Engineer: What surface does this antibody Fv cover on its target, the bacterial large ribosomal subunit protein uL22?

Analyst: A mostly helical face with adjoining loops, mixing charged and hydrophobic side chains. Structures and outcomes here are all computed, not measured, with each effect judged by how a predicted interface scores.

Engineer: Here is the target: MEAKAVARYIRMAPRKSRVIVDLIRGKYVDEAMETLRFTGRRAAGPVQKVLASAIANAKVKFDAKVDILYIKEAFVDKGPTLRRFMPRAMGRATRINKMTSHITVVVAERQ

And the starting Fv, numbered sequentially along each chain: VH: EVQLVESGGGLVQPGKSLKLSCEASGFTISKYKMHWVRQAPGRGLESVAYISSDGSRIKYADAVKGRFTVSRDNAKNLLFLQMNILKSEDTAMYYCARIGRTRGYWGQGTMVTVSS VL: DIQMTQSPSSLPASLGDRVTINCQASQDVFFYYNWYQQKPGKAPKLLIYYADTLEDGVPSRFSGSGSGRDSSFTISSLESEDIGSYYCQQHFGGYLTFGPGTKLEIK

Folding the sequences together gives this model.
Amino acid sequence: MEAKAVARYIRMAPRKSRVIVDLIRGKYVDEAMETLRFTGRRAAGPVQKVLASAIANAKVKFDAKVDILYIKEAFVDKGPTLRRFMPRAMGRATRINKMTSHITVVVAERQ
Amino acid sequence: EVQLVESGGGLVQPGKSLKLSCEASGFTISKYKMHWVRQAPGRGLESVAYISSDGSRIKYADAVKGRFTVSRDNAKNLLFLQMNILKSEDTAMYYCARIGRTRGYWGQGTMVTVSS
Amino acid sequence: DIQMTQSPSSLPASLGDRVTINCQASQDVFFYYNWYQQKPGKAPKLLIYYADTLEDGVPSRFSGSGSGRDSSFTISSLESEDIGSYYCQQHFGGYLTFGPGTKLEIK
Repeated sequence: MEAKAVARYIRMAPRKSRVIVDLIRGKYVDEAMETLRFTGRRAAGPVQKVLASAIANAKVKFDAKVDILYIKEAFVDKGPTLRRFMPRAMGRATRINKMTSHITVVVAERQ
Repeated sequence: EVQLVESGGGLVQPGKSLKLSCEASGFTISKYKMHWVRQAPGRGLESVAYISSDGSRIKYADAVKGRFTVSRDNAKNLLFLQMNILKSEDTAMYYCARIGRTRGYWGQGTMVTVSS
Repeated sequence: DIQMTQSPSSLPASLGDRVTINCQASQDVFFYYNWYQQKPGKAPKLLIYYADTLEDGVPSRFSGSGSGRDSSFTISSLESEDIGSYYCQQHFGGYLTFGPGTKLEIK
């Protein structure tokens, strides 16, 4: 039995999100939350929220025992790039690209 | 059965040092994060120190930062709290605890009294 | 750090009453709430972990709930052996903080 959560359109570059997701893959969920708390990186917040949602989904779906839940899968897909314009002198503007990410976490009980 | 036994408490003058020990039995301490928690007489519970299973992550209460040091000897199944520059507000019962992935376990505590 | 509050601080109640104690965290700690009972001169005893899960050997009259910034602890029908102090505690990310406690007394 497994449960999944997905966060879409996170305003963070996929590379930055993947660094965090790679730290937690395969860990028990409590160890993963601790890792995310201590990392100090901005990408940790969204990943903590997705992980918490996955745990909640597991409790609803199969009455999961949280102390044996682990992260079976964790990955990041590239979301849309948001284009912005930054004003410059003399009526000119510069385009800036803002990447987004979709973060997926799958949890299961370790047997 | 899982047991935690604290020792090293006593009466000490302000500004002096004291080292607490916690002996674990019934489990291998190297697999668990460990905590020191204190309770002043008539007061609530206060977390003092946290140390991860391999000792790579440590956190202290603000009131004890720079004065207290937590450490572990995983080979001997021991947890330590070195308390330097003791103050009267450090007077408390000190508990060793395993709290985390499995059920929580507490020792019976060792009393530290800091008084002139 | 994460600060915890509890209400009420003191709770006089009669045998058989339904008793509820509330706990608030200064930031989201998800479901990482524990509830403890403490008798004078004794170490704290864990009753509830992960906000809503009873520890083995704990009577079913005890229950917990909550997530995010709030958790509640309930005794459905107060018994004389339930007198003592009750503490909520967060363990999000490994480091602990405790609420100030609630003293439960028989009227």

What does heavy S52L/R57G with light F92H do?

Analyst: It is predicted to impair binding. Heavy G57 has no side chain to lie against target F38, while L52 only grazes target E34. In CDR-L3, H92 keeps the backbone hydrogen bond to target R37 and adds a bond to Q48. Losing the F38 contact may outweigh that gain.

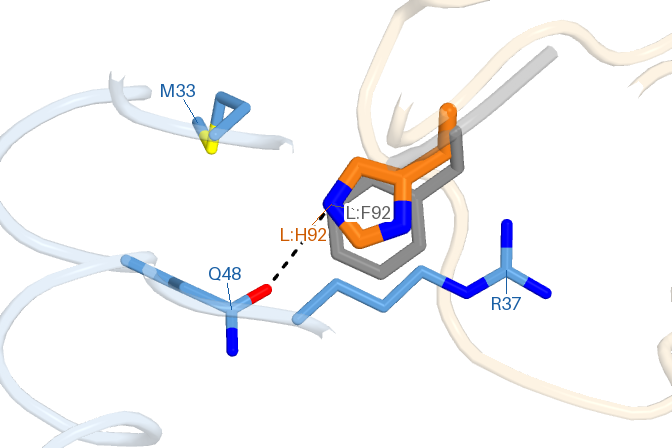
Light F92H near target M33, R37 and Q48, with the old side chain gray, the new one orange and the target blue. Here and below, any dashes link polar atoms that lie close in one sampled model; a bond that most other predictions lack is treated as absent in the text.

Engineer: And heavy S52F/R57L?

Analyst: Predicted affinity falls sharply. Heavy L57 still meets target F38, and F52 now presses against target E34. An aromatic ring may be a poor neighbour for that carboxylate, but the contacts don't explain so large a drop.

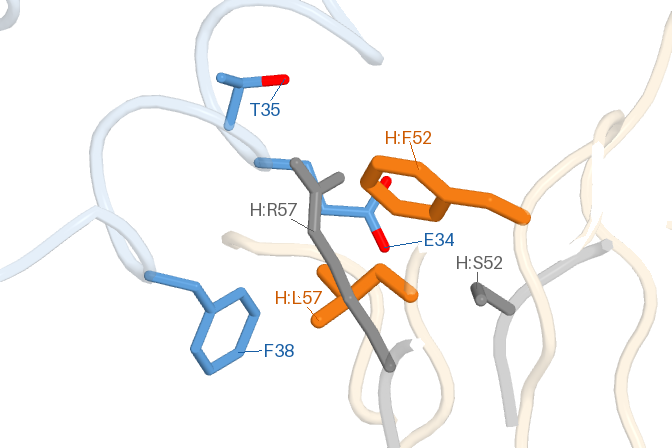
Heavy S52F/R57L beside target E34, T35 and F38.

Engineer: What about light Y50M/G93W?

Analyst: It scores far below the current lead, still the starting design. Light Y50 in CDR-L2 hydrogen-bonds to target D30 and rests against V66, and methionine lacks its hydroxyl. Tryptophan might also crowd the spot where light G93 skirts target E34, R37 and F38. The model can't place this design reliably, so both ideas are guesses.

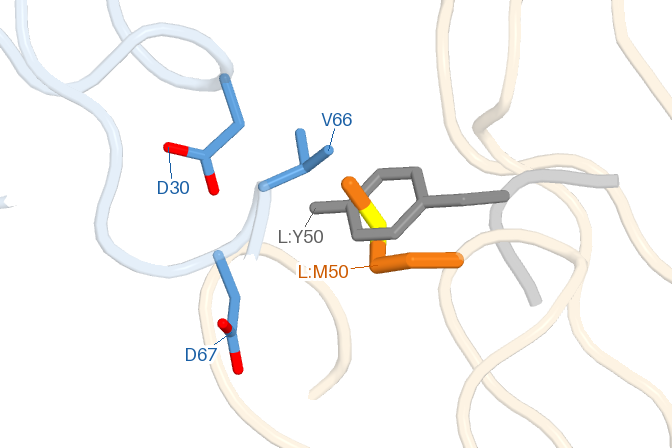
Light Y50M with target D30, V66 and D67.

Engineer: How does light F30H/Y32K in CDR-L1 fare?

Analyst: The modelled interaction gets much weaker. Light H30 keeps target A52 and reaches M33, but loses the phenylalanine's contacts with Q48 and K49. Light K32 forms a salt bridge with target D30, where tyrosine made a hydrogen bond. I infer that added charge doesn't make up for the lost aromatic surface.

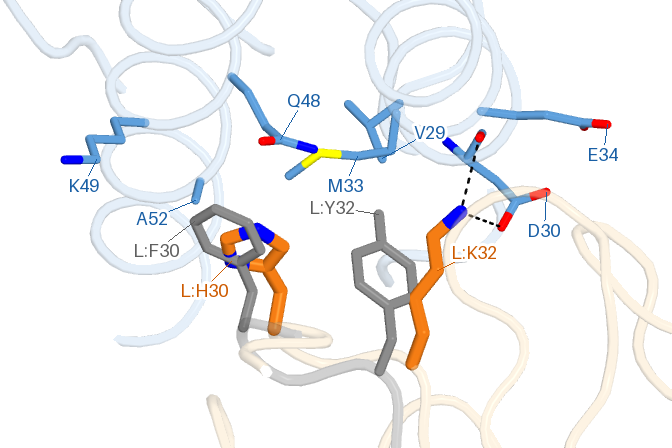
Light F30H/Y32K among target V29, D30, M33, E34, Q48, K49 and A52.

Engineer: Heavy Y50R with light F92Y?

Analyst: Predicted affinity is essentially unchanged. Heavy R50 turns a hydrogen bond with target E34 into a salt bridge, and the hydroxyl-bearing light Y92 gains a bond to target Q48. Heavy R57 leaves target F38, however, so gains and losses may cancel.

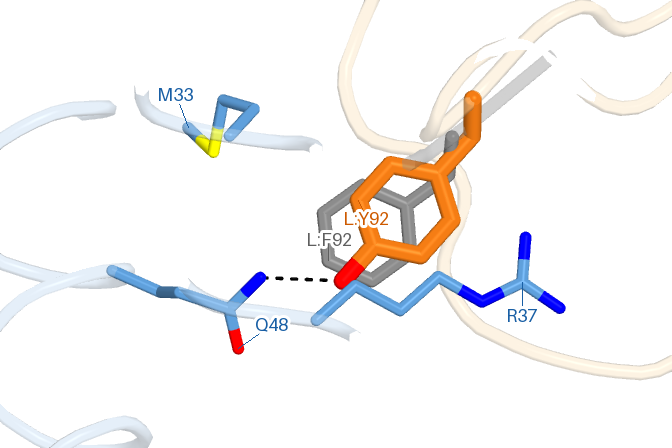
Light F92Y next to target M33, R37 and Q48.

Engineer: What happens with heavy R101K and light F31M/G93E?

Analyst: That design is inferior by the score. In CDR-H3, K101 stays near target D67 but gives up Y28, and light M31 loses target I55. Light E93 gains a salt bridge with target R37, yet light Y50 loses its bond to D30. Those losses plausibly cost more than the bridge returns.

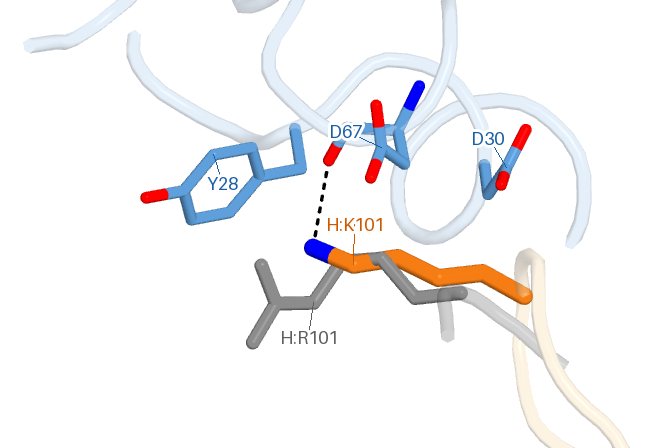
Heavy R101K with target Y28, D30 and D67.

Engineer: And heavy G100F with light L96I?

Analyst: Predicted affinity rises, making this the current lead. Heavy F100 only brushes target D30, as glycine did, and light position 96 stays off the target. The contacts offer no explanation, though the larger heavy side chain might steady CDR-H3.

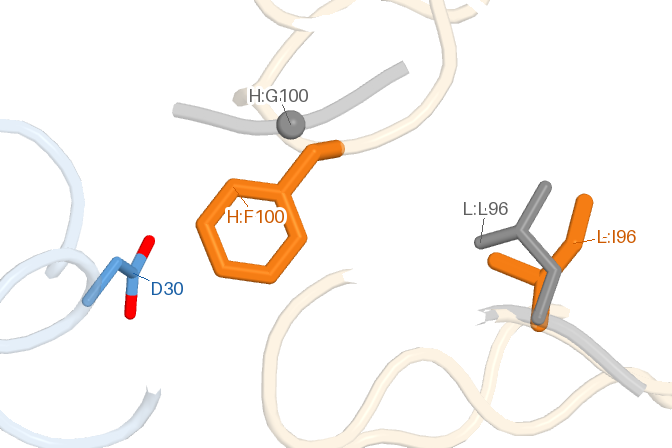
Heavy G100F near target D30.

Engineer: On that background, heavy K33I/G104A with light F31L?

Analyst: It scores level with the current lead, which stays. Heavy I33 in CDR-H1 trades a salt bridge with target E34 for simple contact, and A104 doesn't engage the target. Light L31 keeps target I55 and exchanges A52 for V66, hydrophobic partners that suit leucine. Heavy F100 and R101 gain contact with target E31, perhaps compensating for the bridge.

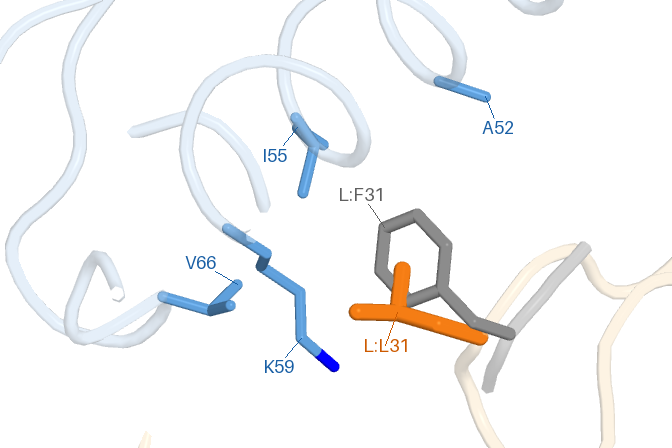
Light F31L beside target A52, I55, K59 and V66.

Engineer: What of light F31L/Y32F/T53N?

Analyst: The modelled interaction weakens. Light F32 keeps target M33 but has no hydroxyl for D30, and light Y50 loses D30 too. Light L31 shifts to target K59, which N53 just reaches, and heavy R57 loses a salt bridge it has with target E34 in the current lead. I suspect the missing D30 bonds, though no replacement is isolated.

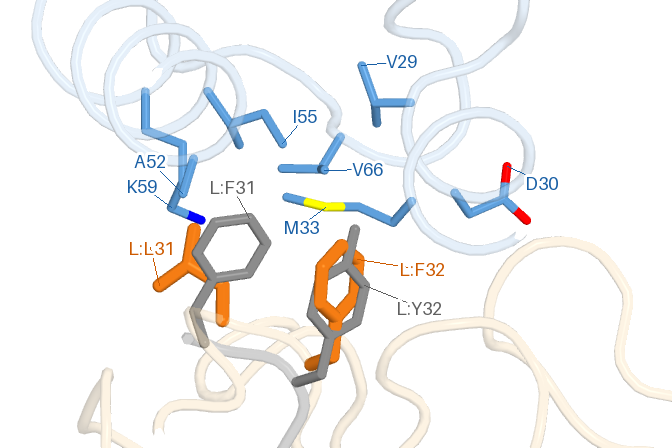
Light F31L/Y32F with target V29, D30, M33, A52, I55, K59 and V66.

Engineer: Heavy Y50T with light Y50K/F92Y?

Analyst: These are predicted to impair binding severely. Heavy T50 appears too short to reach target E34, and heavy R57 loses F38. Light K50 forms a salt bridge with target D30 and still touches V66, but lacks the ring. Light F92Y appeared earlier in a neutral design, so the two lost tyrosines are likelier causes.

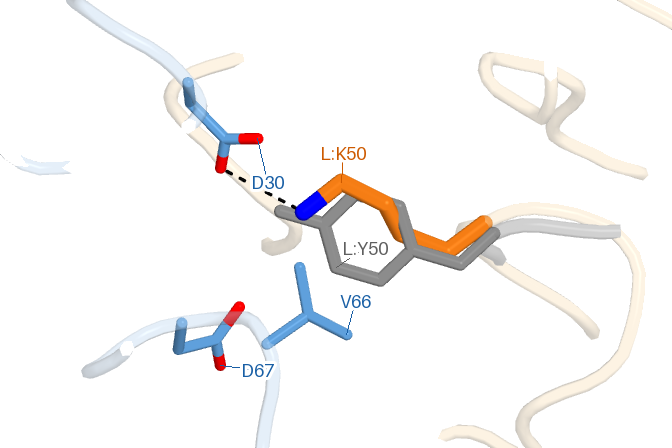
Light Y50K near target D30, V66 and D67.

Engineer: How about heavy K33I with light F31L alone?

Analyst: The modelled interaction holds about steady, so neither is kept. Heavy I33 loses the salt bridge and hardly reaches target E34. Light L31 retains target I55 without A52, and heavy F100 again gains E31. The bridge looks dispensable, at least in this combination.

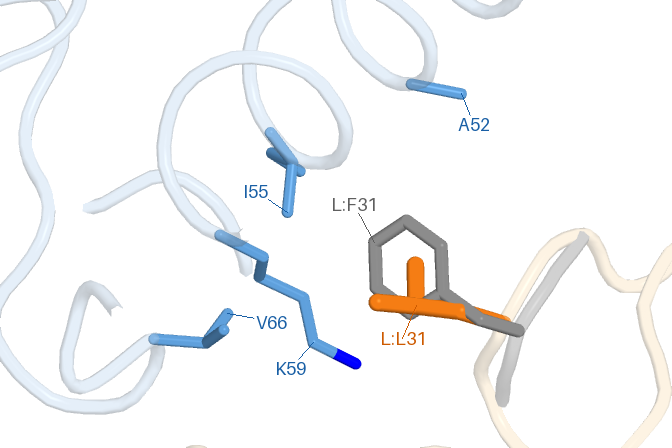
Light F31L with target A52, I55, K59 and V66.

Engineer: And heavy T102G/R103K with light E55A?

Analyst: This design is superior by the score and becomes the current lead. Heavy G102 gives up threonine's contact with target D67, K103 comes just within reach of it, and light position 55 stays clear of the target. Heavy R101 gains contact with target D30. Glycine may let the loop settle against this acidic patch, and removing a glutamate may ease repulsion, but their shares can't be separated.

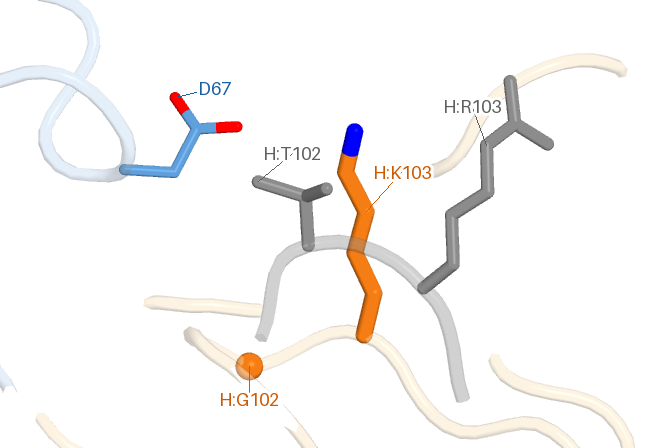
Heavy T102G/R103K near target D67, with the old binder laid onto the new pose.

Engineer: What follows from heavy K33N with light F30W/F92Q?

Analyst: Predicted affinity drops. Heavy N33 holds target E34 by a hydrogen bond instead of a salt bridge, and light W30 exchanges target K49 for M33. Light Q92 bonds to target R37 but loses the ring's contact with M33, R37 and Q48. Heavy R101 also loses target D30 and the salt bridge to E31 it has in the current lead. Any of these could contribute.

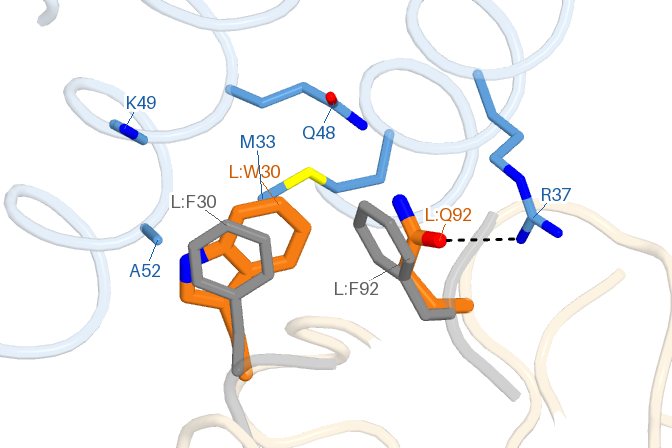
Light F30W/F92Q among target M33, R37, Q48, K49 and A52.

Engineer: Heavy G104A with light F31L?

Analyst: The pair is predicted to improve binding and is carried forward. Heavy A104 remains off the target, light L31 keeps target V66 but not I55, and heavy Y50 loses a contact with target F38. These contacts don't account for a gain, though alanine might stiffen CDR-H3. The pair was neutral alongside heavy K33I, but the background also differed then.

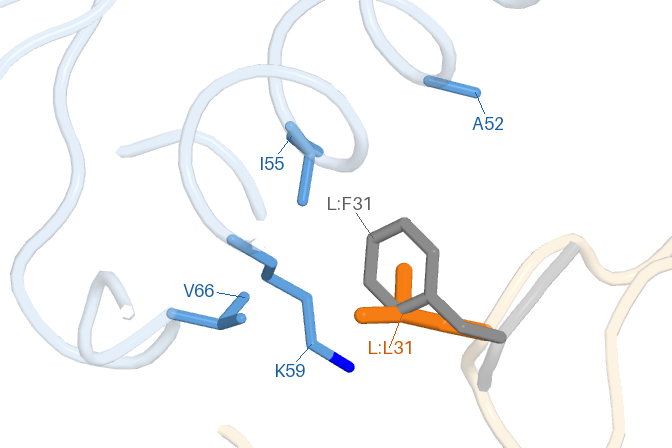
Light F31L near target A52, I55, K59 and V66.

Engineer: And heavy F100P with light T53N?

Analyst: It scores far below the current lead. Heavy P100 loses the ring's contact with target E31, and neighbouring R101 loses its salt bridge there, while light N53 only skims target K59. Proline may distort CDR-H3, although light T53N also appeared in an earlier weaker design.

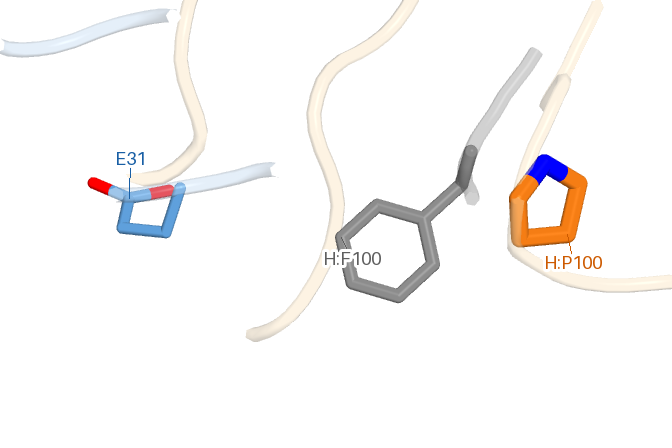
Heavy F100P beside target E31.

Engineer: Which design is best overall?

Analyst: The one carrying heavy G100F/T102G/R103K/G104A and light F31L/E55A/L96I. It scores far above the start, with a confidently predicted interface.

Its sequence is: VH: EVQLVESGGGLVQPGKSLKLSCEASGFTISKYKMHWVRQAPGRGLESVAYISSDGSRIKYADAVKGRFTVSRDNAKNLLFLQMNILKSEDTAMYYCARIFRGKAYWGQGTMVTVSS VL: DIQMTQSPSSLPASLGDRVTINCQASQDVFLYYNWYQQKPGKAPKLLIYYADTLADGVPSRFSGSGSGRDSSFTISSLESEDIGSYYCQQHFGGYITFGPGTKLEIK

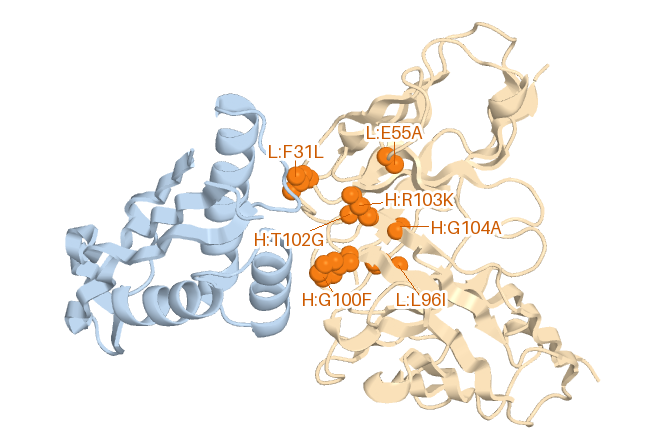
The final complex, target pale blue and binder pale orange, with side chains that differ from the start as orange spheres.

Engineer: So what does this target want from a binder?

Analyst: The predictions favor polar partners for its acids and rings along its helices. Target D30 takes hydrogen bonds from light Y32 and Y50, E31 pairs with heavy R101, and E34 meets heavy K33, Y50 and R57, with K33 apparently replaceable. Light D52 pairs with target K59.

Light F30 covers target Q48, K49 and A52, light F92 covers M33 and R37, and light L31 gives V66 a hydrophobic partner. In CDR-H3, the favored combination is phenylalanine at heavy 100 and arginine at 101, with small residues at 102 and 104.

Since replacements always came in groups, the cautions are inferences. Avoid removing the light tyrosines at target D30, even for a salt bridge, putting bulky hydrophobics at heavy 52 while giving up R57, or placing proline at heavy 100.